Scientist: The target is a signal transduction histidine kinase dimerisation/phosphoacceptor domain-containing protein from Bradyrhizobium.

Target sequence: MKAANGADSLDAPVELVRTYIAVVNAITANVLNAQAGSEWLSAEPQNLEEVRRSLNSIADDGMRAGEALVRLRSLMEKVSIVDGACGP

Starting nanobody, numbered sequentially rather than by an antibody scheme: QVQLVESGGGLVQPGGSLRLSCAASGFTISDYAMGWYRQAPGKQRELVARFLNDSYIDYADSVKGRFTISGDNAKNTVYLQMNSLKPEDTAVYYCNAQEIARLLSGIIEQYWGQGTQVTVSS

The predicted pose of the binder on its target:
Amino acid sequence: MKAANGADSLDAPVELVRTYIAVVNAITANVLNAQAGSEWLSAEPQNLEEVRRSLNSIADDGMRAGEALVRLRSLMEKVSIVDGACGP
Amino acid sequence: QVQLVESGGGLVQPGGSLRLSCAASGFTISDYAMGWYRQAPGKQRELVARFLNDSYIDYADSVKGRFTISGDNAKNTVYLQMNSLKPEDTAVYYCNAQEIARLLSGIIEQYWGQGTQVTVSS
Repeated sequence: MKAANGADSLDAPVELVRTYIAVVNAITANVLNAQAGSEWLSAEPQNLEEVRRSLNSIADDGMRAGEALVRLRSLMEKVSIVDGACGP
Repeated sequence: QVQLVESGGGLVQPGGSLRLSCAASGFTISDYAMGWYRQAPGKQRELVARFLNDSYIDYADSVKGRFTISGDNAKNTVYLQMNSLKPEDTAVYYCNAQEIARLLSGIIEQYWGQGTQVTVSS
């Protein structure tokens, strides 16, 4: 986690892309873990240990996606502020 | 005509190593979450490792530190390097691919390979 000083404005496009990718990864993992959990729950016999693991992963990745979305919004505001300062 | 072809299985002594390969055709592995699952006799299939990209890799607790999943986009192949093998790693190992690009369609396609046998025995 980096301090938001003037140097961050020079890195904003890279940081924006990286944050977007983090959101995509977390959401993708959520879907994959939900699918896995559903399969383990439908198994005969049910694999409840793997269901529990899948649910825990979903919760963790959900929180990471939320954090990344907050950062993404902040970065998008930085890009907008920079563009507005240039006036065009 | 999606295909996943596993190779590299075999018989190995405890403490040994094997490298499994999963060659994919009919799709690009970077568009898929690629994984390895295993199923021992009388047991349920379980996740071993799942590769979404270099920044997002899951491992089962039982294999962390011993197994490494990796991808080679140029060869459209996913690998599982298995070190410090134990008898409890004996299983059929299956390559799995889950489509990422169609998440919004609600149709989730996944593909399985035929499996490759890994036997760890003295």

Colleague: All the structures and outcomes we discuss are unverified predictions from a model, not measurements.

Scientist: The first round changes the binder with L52S in CDR2 and I108F in CDR3. L52 rests against the target's N25 and T28, and I108 against its Q35. What happens?

Colleague: The variant ranks lower, so the start remains our reference. The model cannot place it reliably. Serine may offer too little nonpolar surface, or phenylalanine too much bulk, but the pair doesn't tell us which.

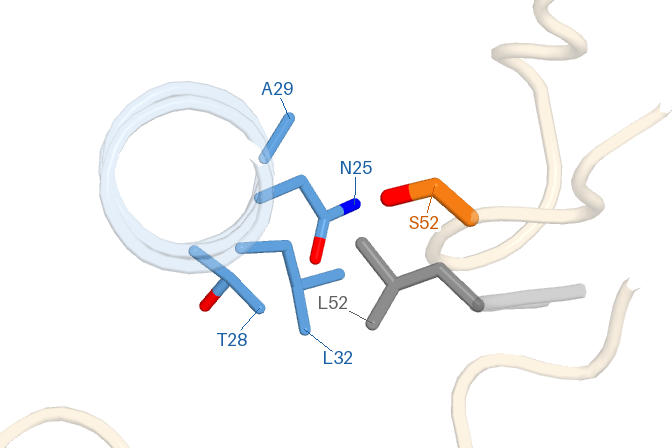
L52S near target N25, T28, A29 and L32, with the old side chain gray, the new one orange and the target's residues blue. Each close-up shows one of several predicted models, with close polar atoms joined by dashes; the text counts only contacts that most of the models share.

Scientist: Next come A33M in CDR1, with Q98N and L103I in CDR3. A33 and Q98 touch target L32, Q98 hydrogen-bonds to target Q35, and L103 meets target V31.

Colleague: Together they are expected to hurt, and no dependable binding geometry emerges. All three reshape the surface facing one stretch of helix, so a poorer fit there is plausible.

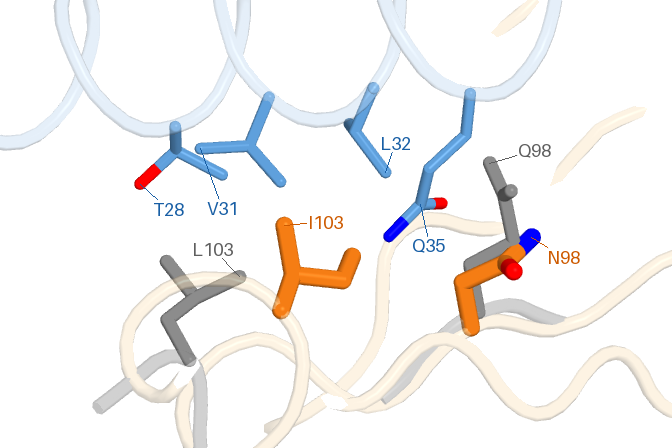
L103I and Q98N, laid onto the reference pose beside target T28, V31, L32 and Q35.

Scientist: What about S55T in CDR2 and S105L in CDR3? Neither serine has a lasting contact with the target.

Colleague: That design ranks higher and becomes the reference. T55 hydrogen-bonds to target N25, while L105 makes no consistent contact. Elsewhere, binder E46 no longer sits near the like charge of target E50, though Y56 loses a hydrogen bond to target D61 and Q98 leaves target L32. The new bond and reduced repulsion may contribute, but neither change can take sole credit.

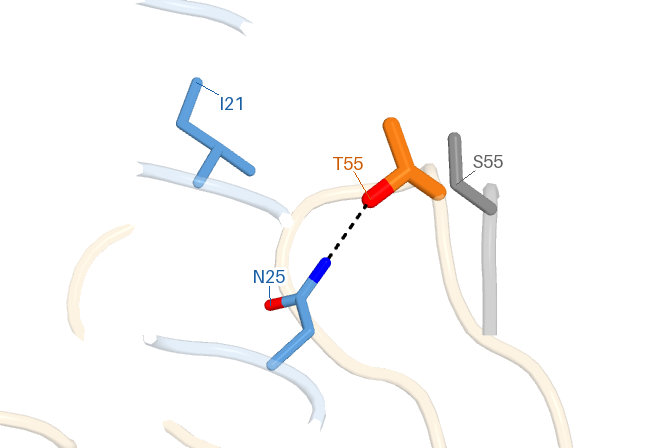
S55T beside target I21 and N25.

Scientist: Now T55S with L103Q. T55 has that bond to target N25, and L103 currently leans on target L32.

Colleague: This ranks far lower, with no trustworthy placement on the target. Glutamine puts a polar amide against a hydrophobic side chain, a likely cost, though undoing the threonine could matter too.

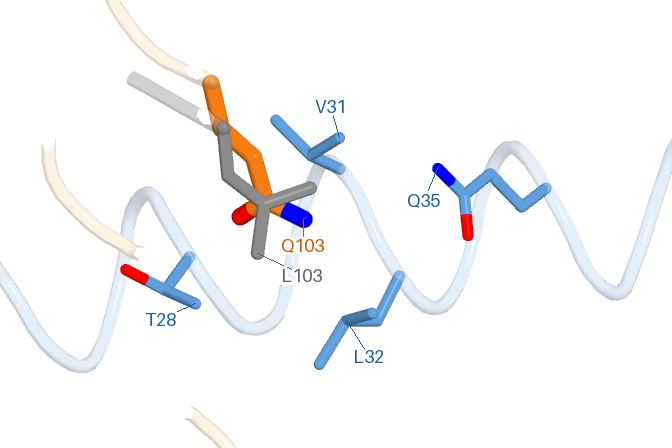
L103Q, laid onto the reference pose near target T28, V31, L32 and Q35.

Scientist: Take R50S and L52G in CDR2, plus L104M in CDR3. R50 lies against target L32 and hydrogen-bonds to N33. L52 touches the target's T28, and L104 its V24 and I27.

Colleague: They are expected to hurt badly, and the model settles on no clear pose. Removing arginine's reach and leucine's entire side chain may leave CDR2 too little to hold the helix. Methionine's share is unknown.

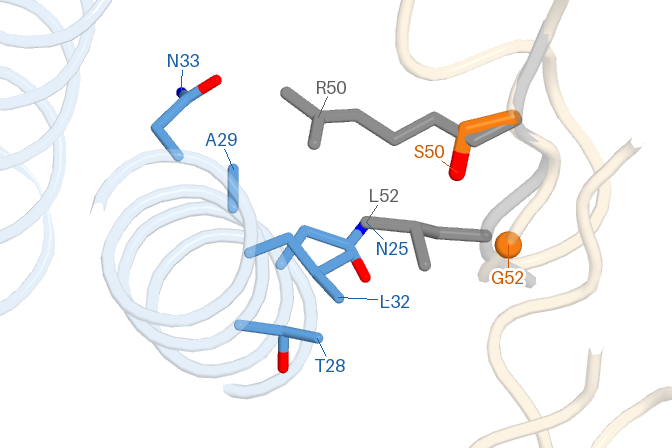
R50S and L52G, laid onto the reference pose by target N25, T28, A29, L32 and N33.

Scientist: How do Y56Q in CDR2 and I100T in CDR3 fare? The tyrosine covers target A29, and the isoleucine target T28.

Colleague: Lower in the ranking, with an uncertain pose. Both trade nonpolar surface for a smaller, more polar side chain, which probably covers those short target residues less well.

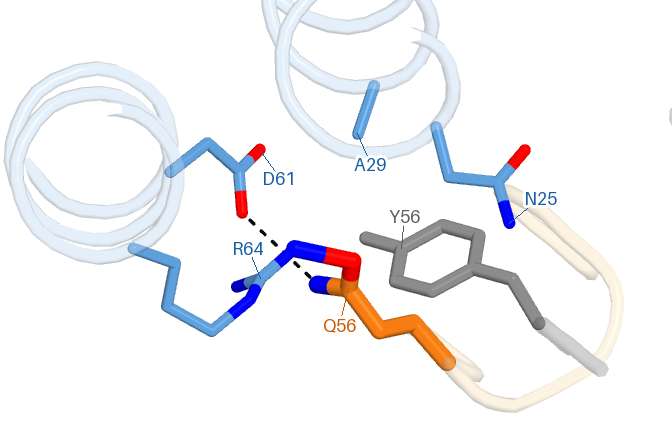
Y56Q near target N25, A29, D61 and R64.

Scientist: Then Y32F in CDR1, with R102K and I108T in CDR3. Binder Y32 and R102 have no regular target contact, and I108 only grazes target Q35.

Colleague: The trio is expected to help greatly, and it is our new reference. None of the new side chains holds the target steadily, although framework A60 now meets target W40. The contacts don't explain a gain this large. An effect on loop shape is possible.

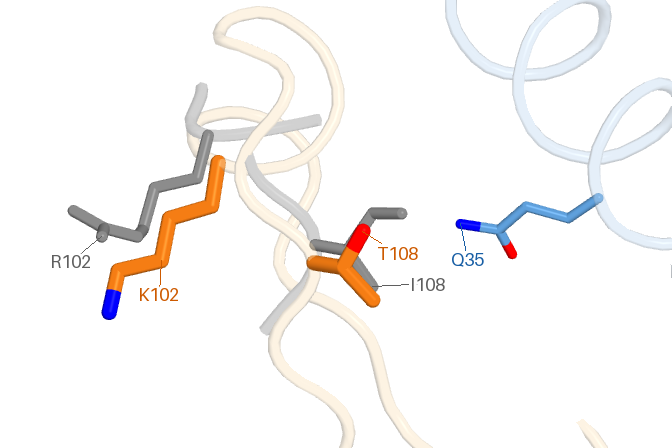
I108T and R102K, with target Q35.

Scientist: This round combines L52S, N53L and T55L, all in CDR2. L52 contacts target N25 and T28, binder N53 hydrogen-bonds to N25, and T55 brushes the target's N25 and R64.

Colleague: It falls far lower. S52 hydrogen-bonds to target N25, while L53 lies against the target's I21 and N25, and L55 against its A22. Added contacts evidently needn't improve a design. Losing the asparagine's bond may be part of the cost.

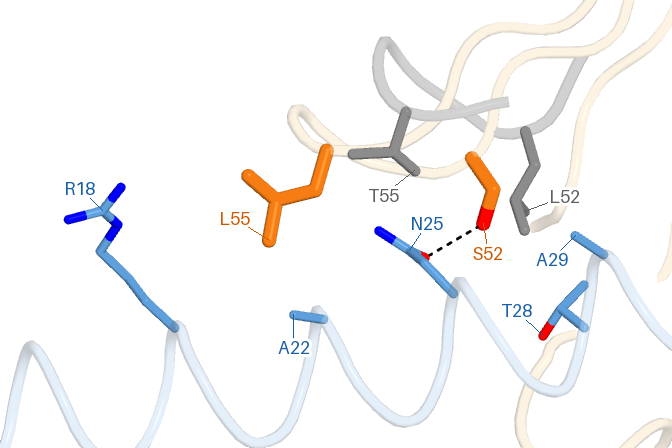
L52S and T55L near target R18, A22, N25, T28 and A29.

Scientist: And R50K with Y59W, also in CDR2? R50 presses on target L32 and hydrogen-bonds to its backbone. Y59's own backbone bonds to target R53.

Colleague: These are expected to hurt. Lysine preserves both contacts with L32, but W59 has no stable hold on the target, and framework E46 comes away from target W40. The larger ring might shift this edge of the interface, though lysine isn't cleared of blame.

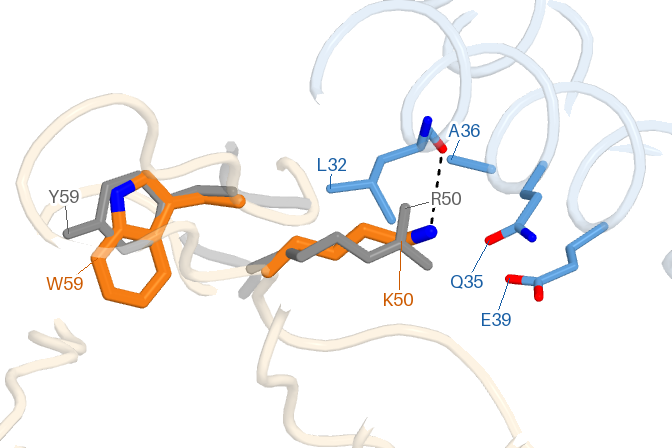
R50K and Y59W, with target L32, Q35, A36 and E39.

Scientist: E99D comes alone, in CDR3. The glutamate makes no persistent target contact.

Colleague: It ranks lower. Aspartate makes none either, yet binder Y56 loses its hydrogen bond to target N33, and binder D58 and Y59 lose their salt bridge and backbone bond to target R53. The charge is unchanged, so I suspect glutamate's length helps organize the binding surface.

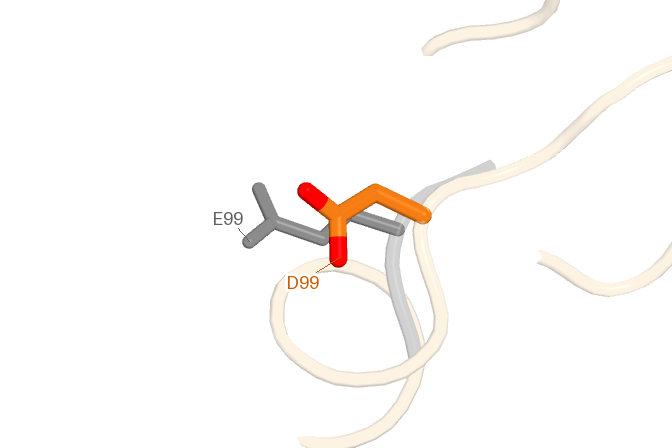
E99D, with no target residue close enough to be drawn.

Scientist: What does L52A do by itself? The leucine still sits against target N25 and T28.

Colleague: It is expected to help, and we carry it forward as the reference. Alanine only skims target L32, but neighboring binder N53 now nestles against target N25. Less bulk may let the loop settle closer. Serine and glycine are small too, but they came with other changes, so their earlier results don't isolate size.

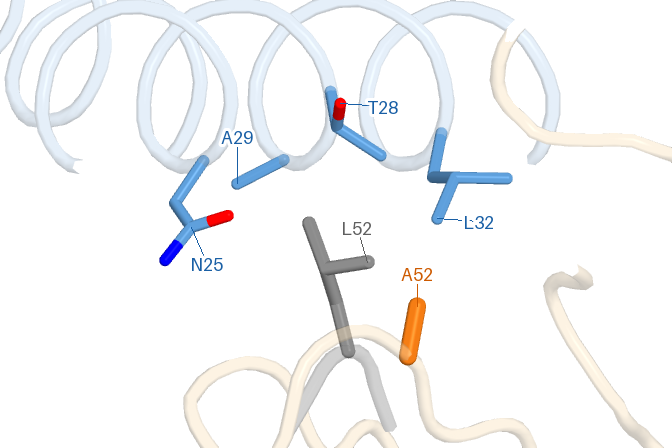
L52A beside target N25, T28, A29 and L32.

Scientist: Now A52W, replacing that light touch on target L32.

Colleague: Tryptophan ranks lower. It spreads across target N25, T28 and L32. Binder L47 gains contact with target W40, T55 with N25, and R50 forms a salt bridge with target E39. However, R50 stops lying against L32, E46 leaves W40, and binder Q44 loses its bond to the backbone of target E44. The large ring seems to force a less favorable seating.

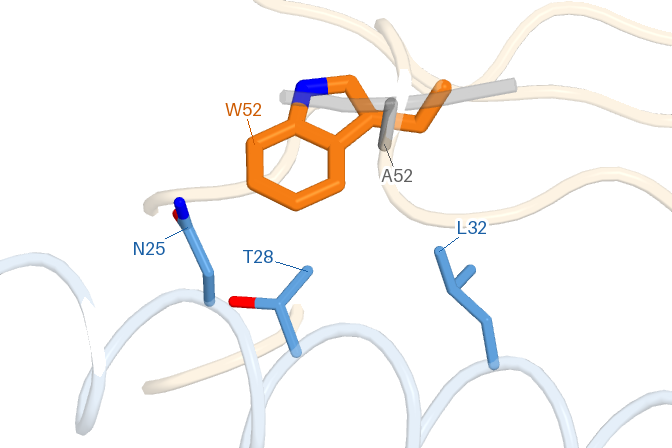
A52W against target N25, T28 and L32.

Scientist: Consider N53L with L103Y. Binder N53 both touches and hydrogen-bonds to target N25, and L103 covers target V31 and L32.

Colleague: The pair is expected to hurt a great deal. L53 contacts target N25 and T28 but cannot make the side-chain hydrogen bond. Y103 keeps the leucine's partners and reaches target Q35, while binder L104 slips off target T28. Both variants containing N53L rank far lower, which points toward the amide without isolating it.

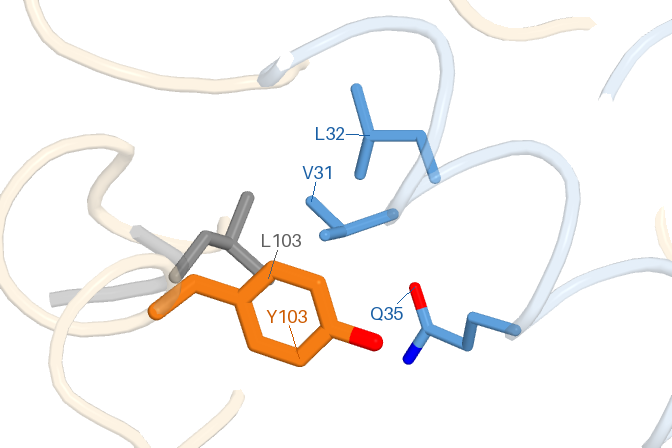
L103Y by target V31, L32 and Q35.

Scientist: What about A52W together with D58Q in CDR2? A52 is just within reach of target L32, and D58 forms a salt bridge with target R53.

Colleague: That ranks far lower. W52 lies on target T28, A29 and L32, and Q58 hydrogen-bonds to target N33 instead of pairing with R53. Binder Y56 trades its contacts with target L32 and N33 for N25, against which binder N53 no longer packs. Tryptophan alone costs less, so glutamine probably adds to the damage, perhaps by abandoning R53.

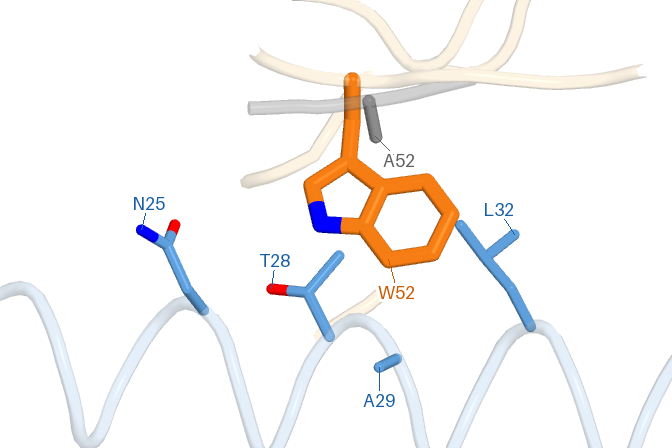
A52W beside target N25, T28, A29 and L32.

Scientist: I100G is a single change in CDR3, where isoleucine rests on target T28.

Colleague: Expect it to hurt severely. Glycine has no steady contact, binder L104 moves from target T28 to V24, and Q44 loses its bond to target E44. Removing the branched side chain likely uncovers T28 and loosens the loop.

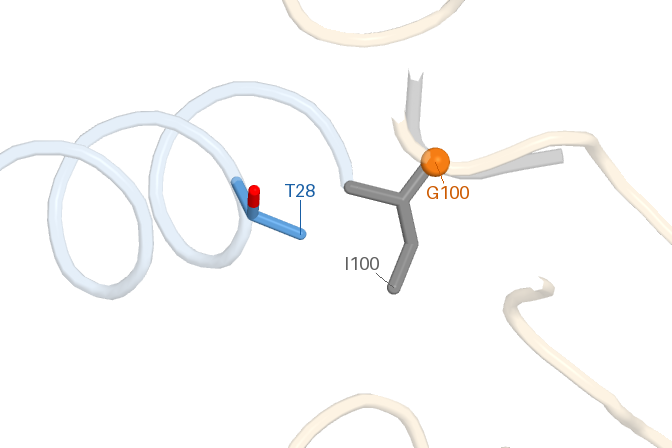
I100G next to target T28.

Scientist: How about D58N with Q110R in CDR3? D58 has its salt bridge to target R53, and Q110 lightly touches target Q35 and E39.

Colleague: The ranking is essentially unchanged, so the reference stays. N58 keeps a hydrogen bond to target R53, and R110 forms a salt bridge with target E39. One charge pair may offset the loss of the other, or both changes may matter little.

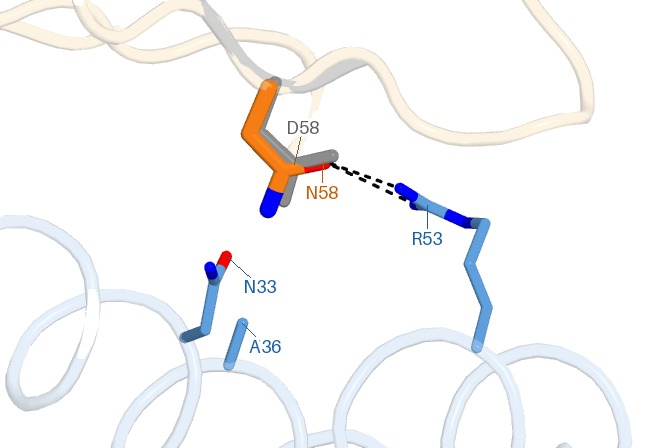
D58N near target N33, A36 and R53.

Scientist: Which design is best overall?

Colleague: The one from the L52A round, carrying Y32F, L52A, S55T, R102K, S105L and I108T. It ranks far higher than the start, and its interface is predicted with confidence.

Final sequence: QVQLVESGGGLVQPGGSLRLSCAASGFTISDFAMGWYRQAPGKQRELVARFANDTYIDYADSVKGRFTISGDNAKNTVYLQMNSLKPEDTAVYYCNAQEIAKLLLGITEQYWGQGTQVTVSS

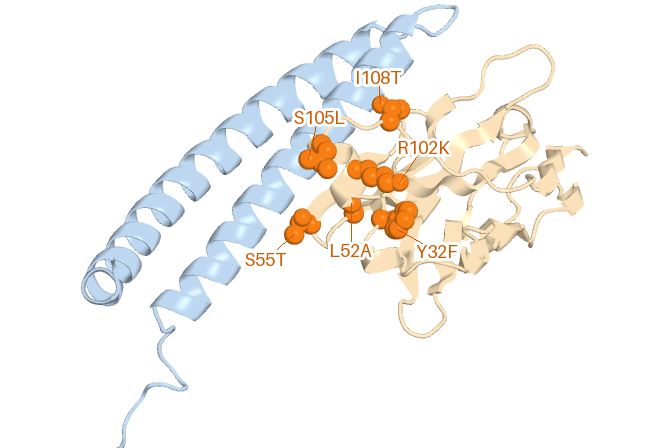
The whole final complex, with the target pale blue, the binder pale orange and side chains that differ from the start as orange spheres.

Scientist: So what does this target want from a binder?

Colleague: The predictions favor nonpolar cover along the target helix from I27 to L32. Binder I100 covers T28, L103 covers V31 and L32, L104 covers I27 and T28, and A33 meets L32. The ring of Y56 spans target A29, L32 and N33. Of these, only position 100 is tested alone.

They also favor polar partners around that patch: binder N53 for target N25, R50 for the L32 backbone and Q35, Q98 for Q35, and Y37 for E39. Binder D58 and D61 pair with target R53, though asparagine at 58 is tolerated alongside Q110R. Framework E46 and A60 contact target W40.

Alanine is preferred at binder position 52, and glutamate at 99 despite its lack of contact. The model disfavors tryptophan at 52, aspartate at 99 and glycine at 100. With less certainty, because they come in combinations, it also argues against leucine at 53, glutamine at 58 and replacing the leucine at 103.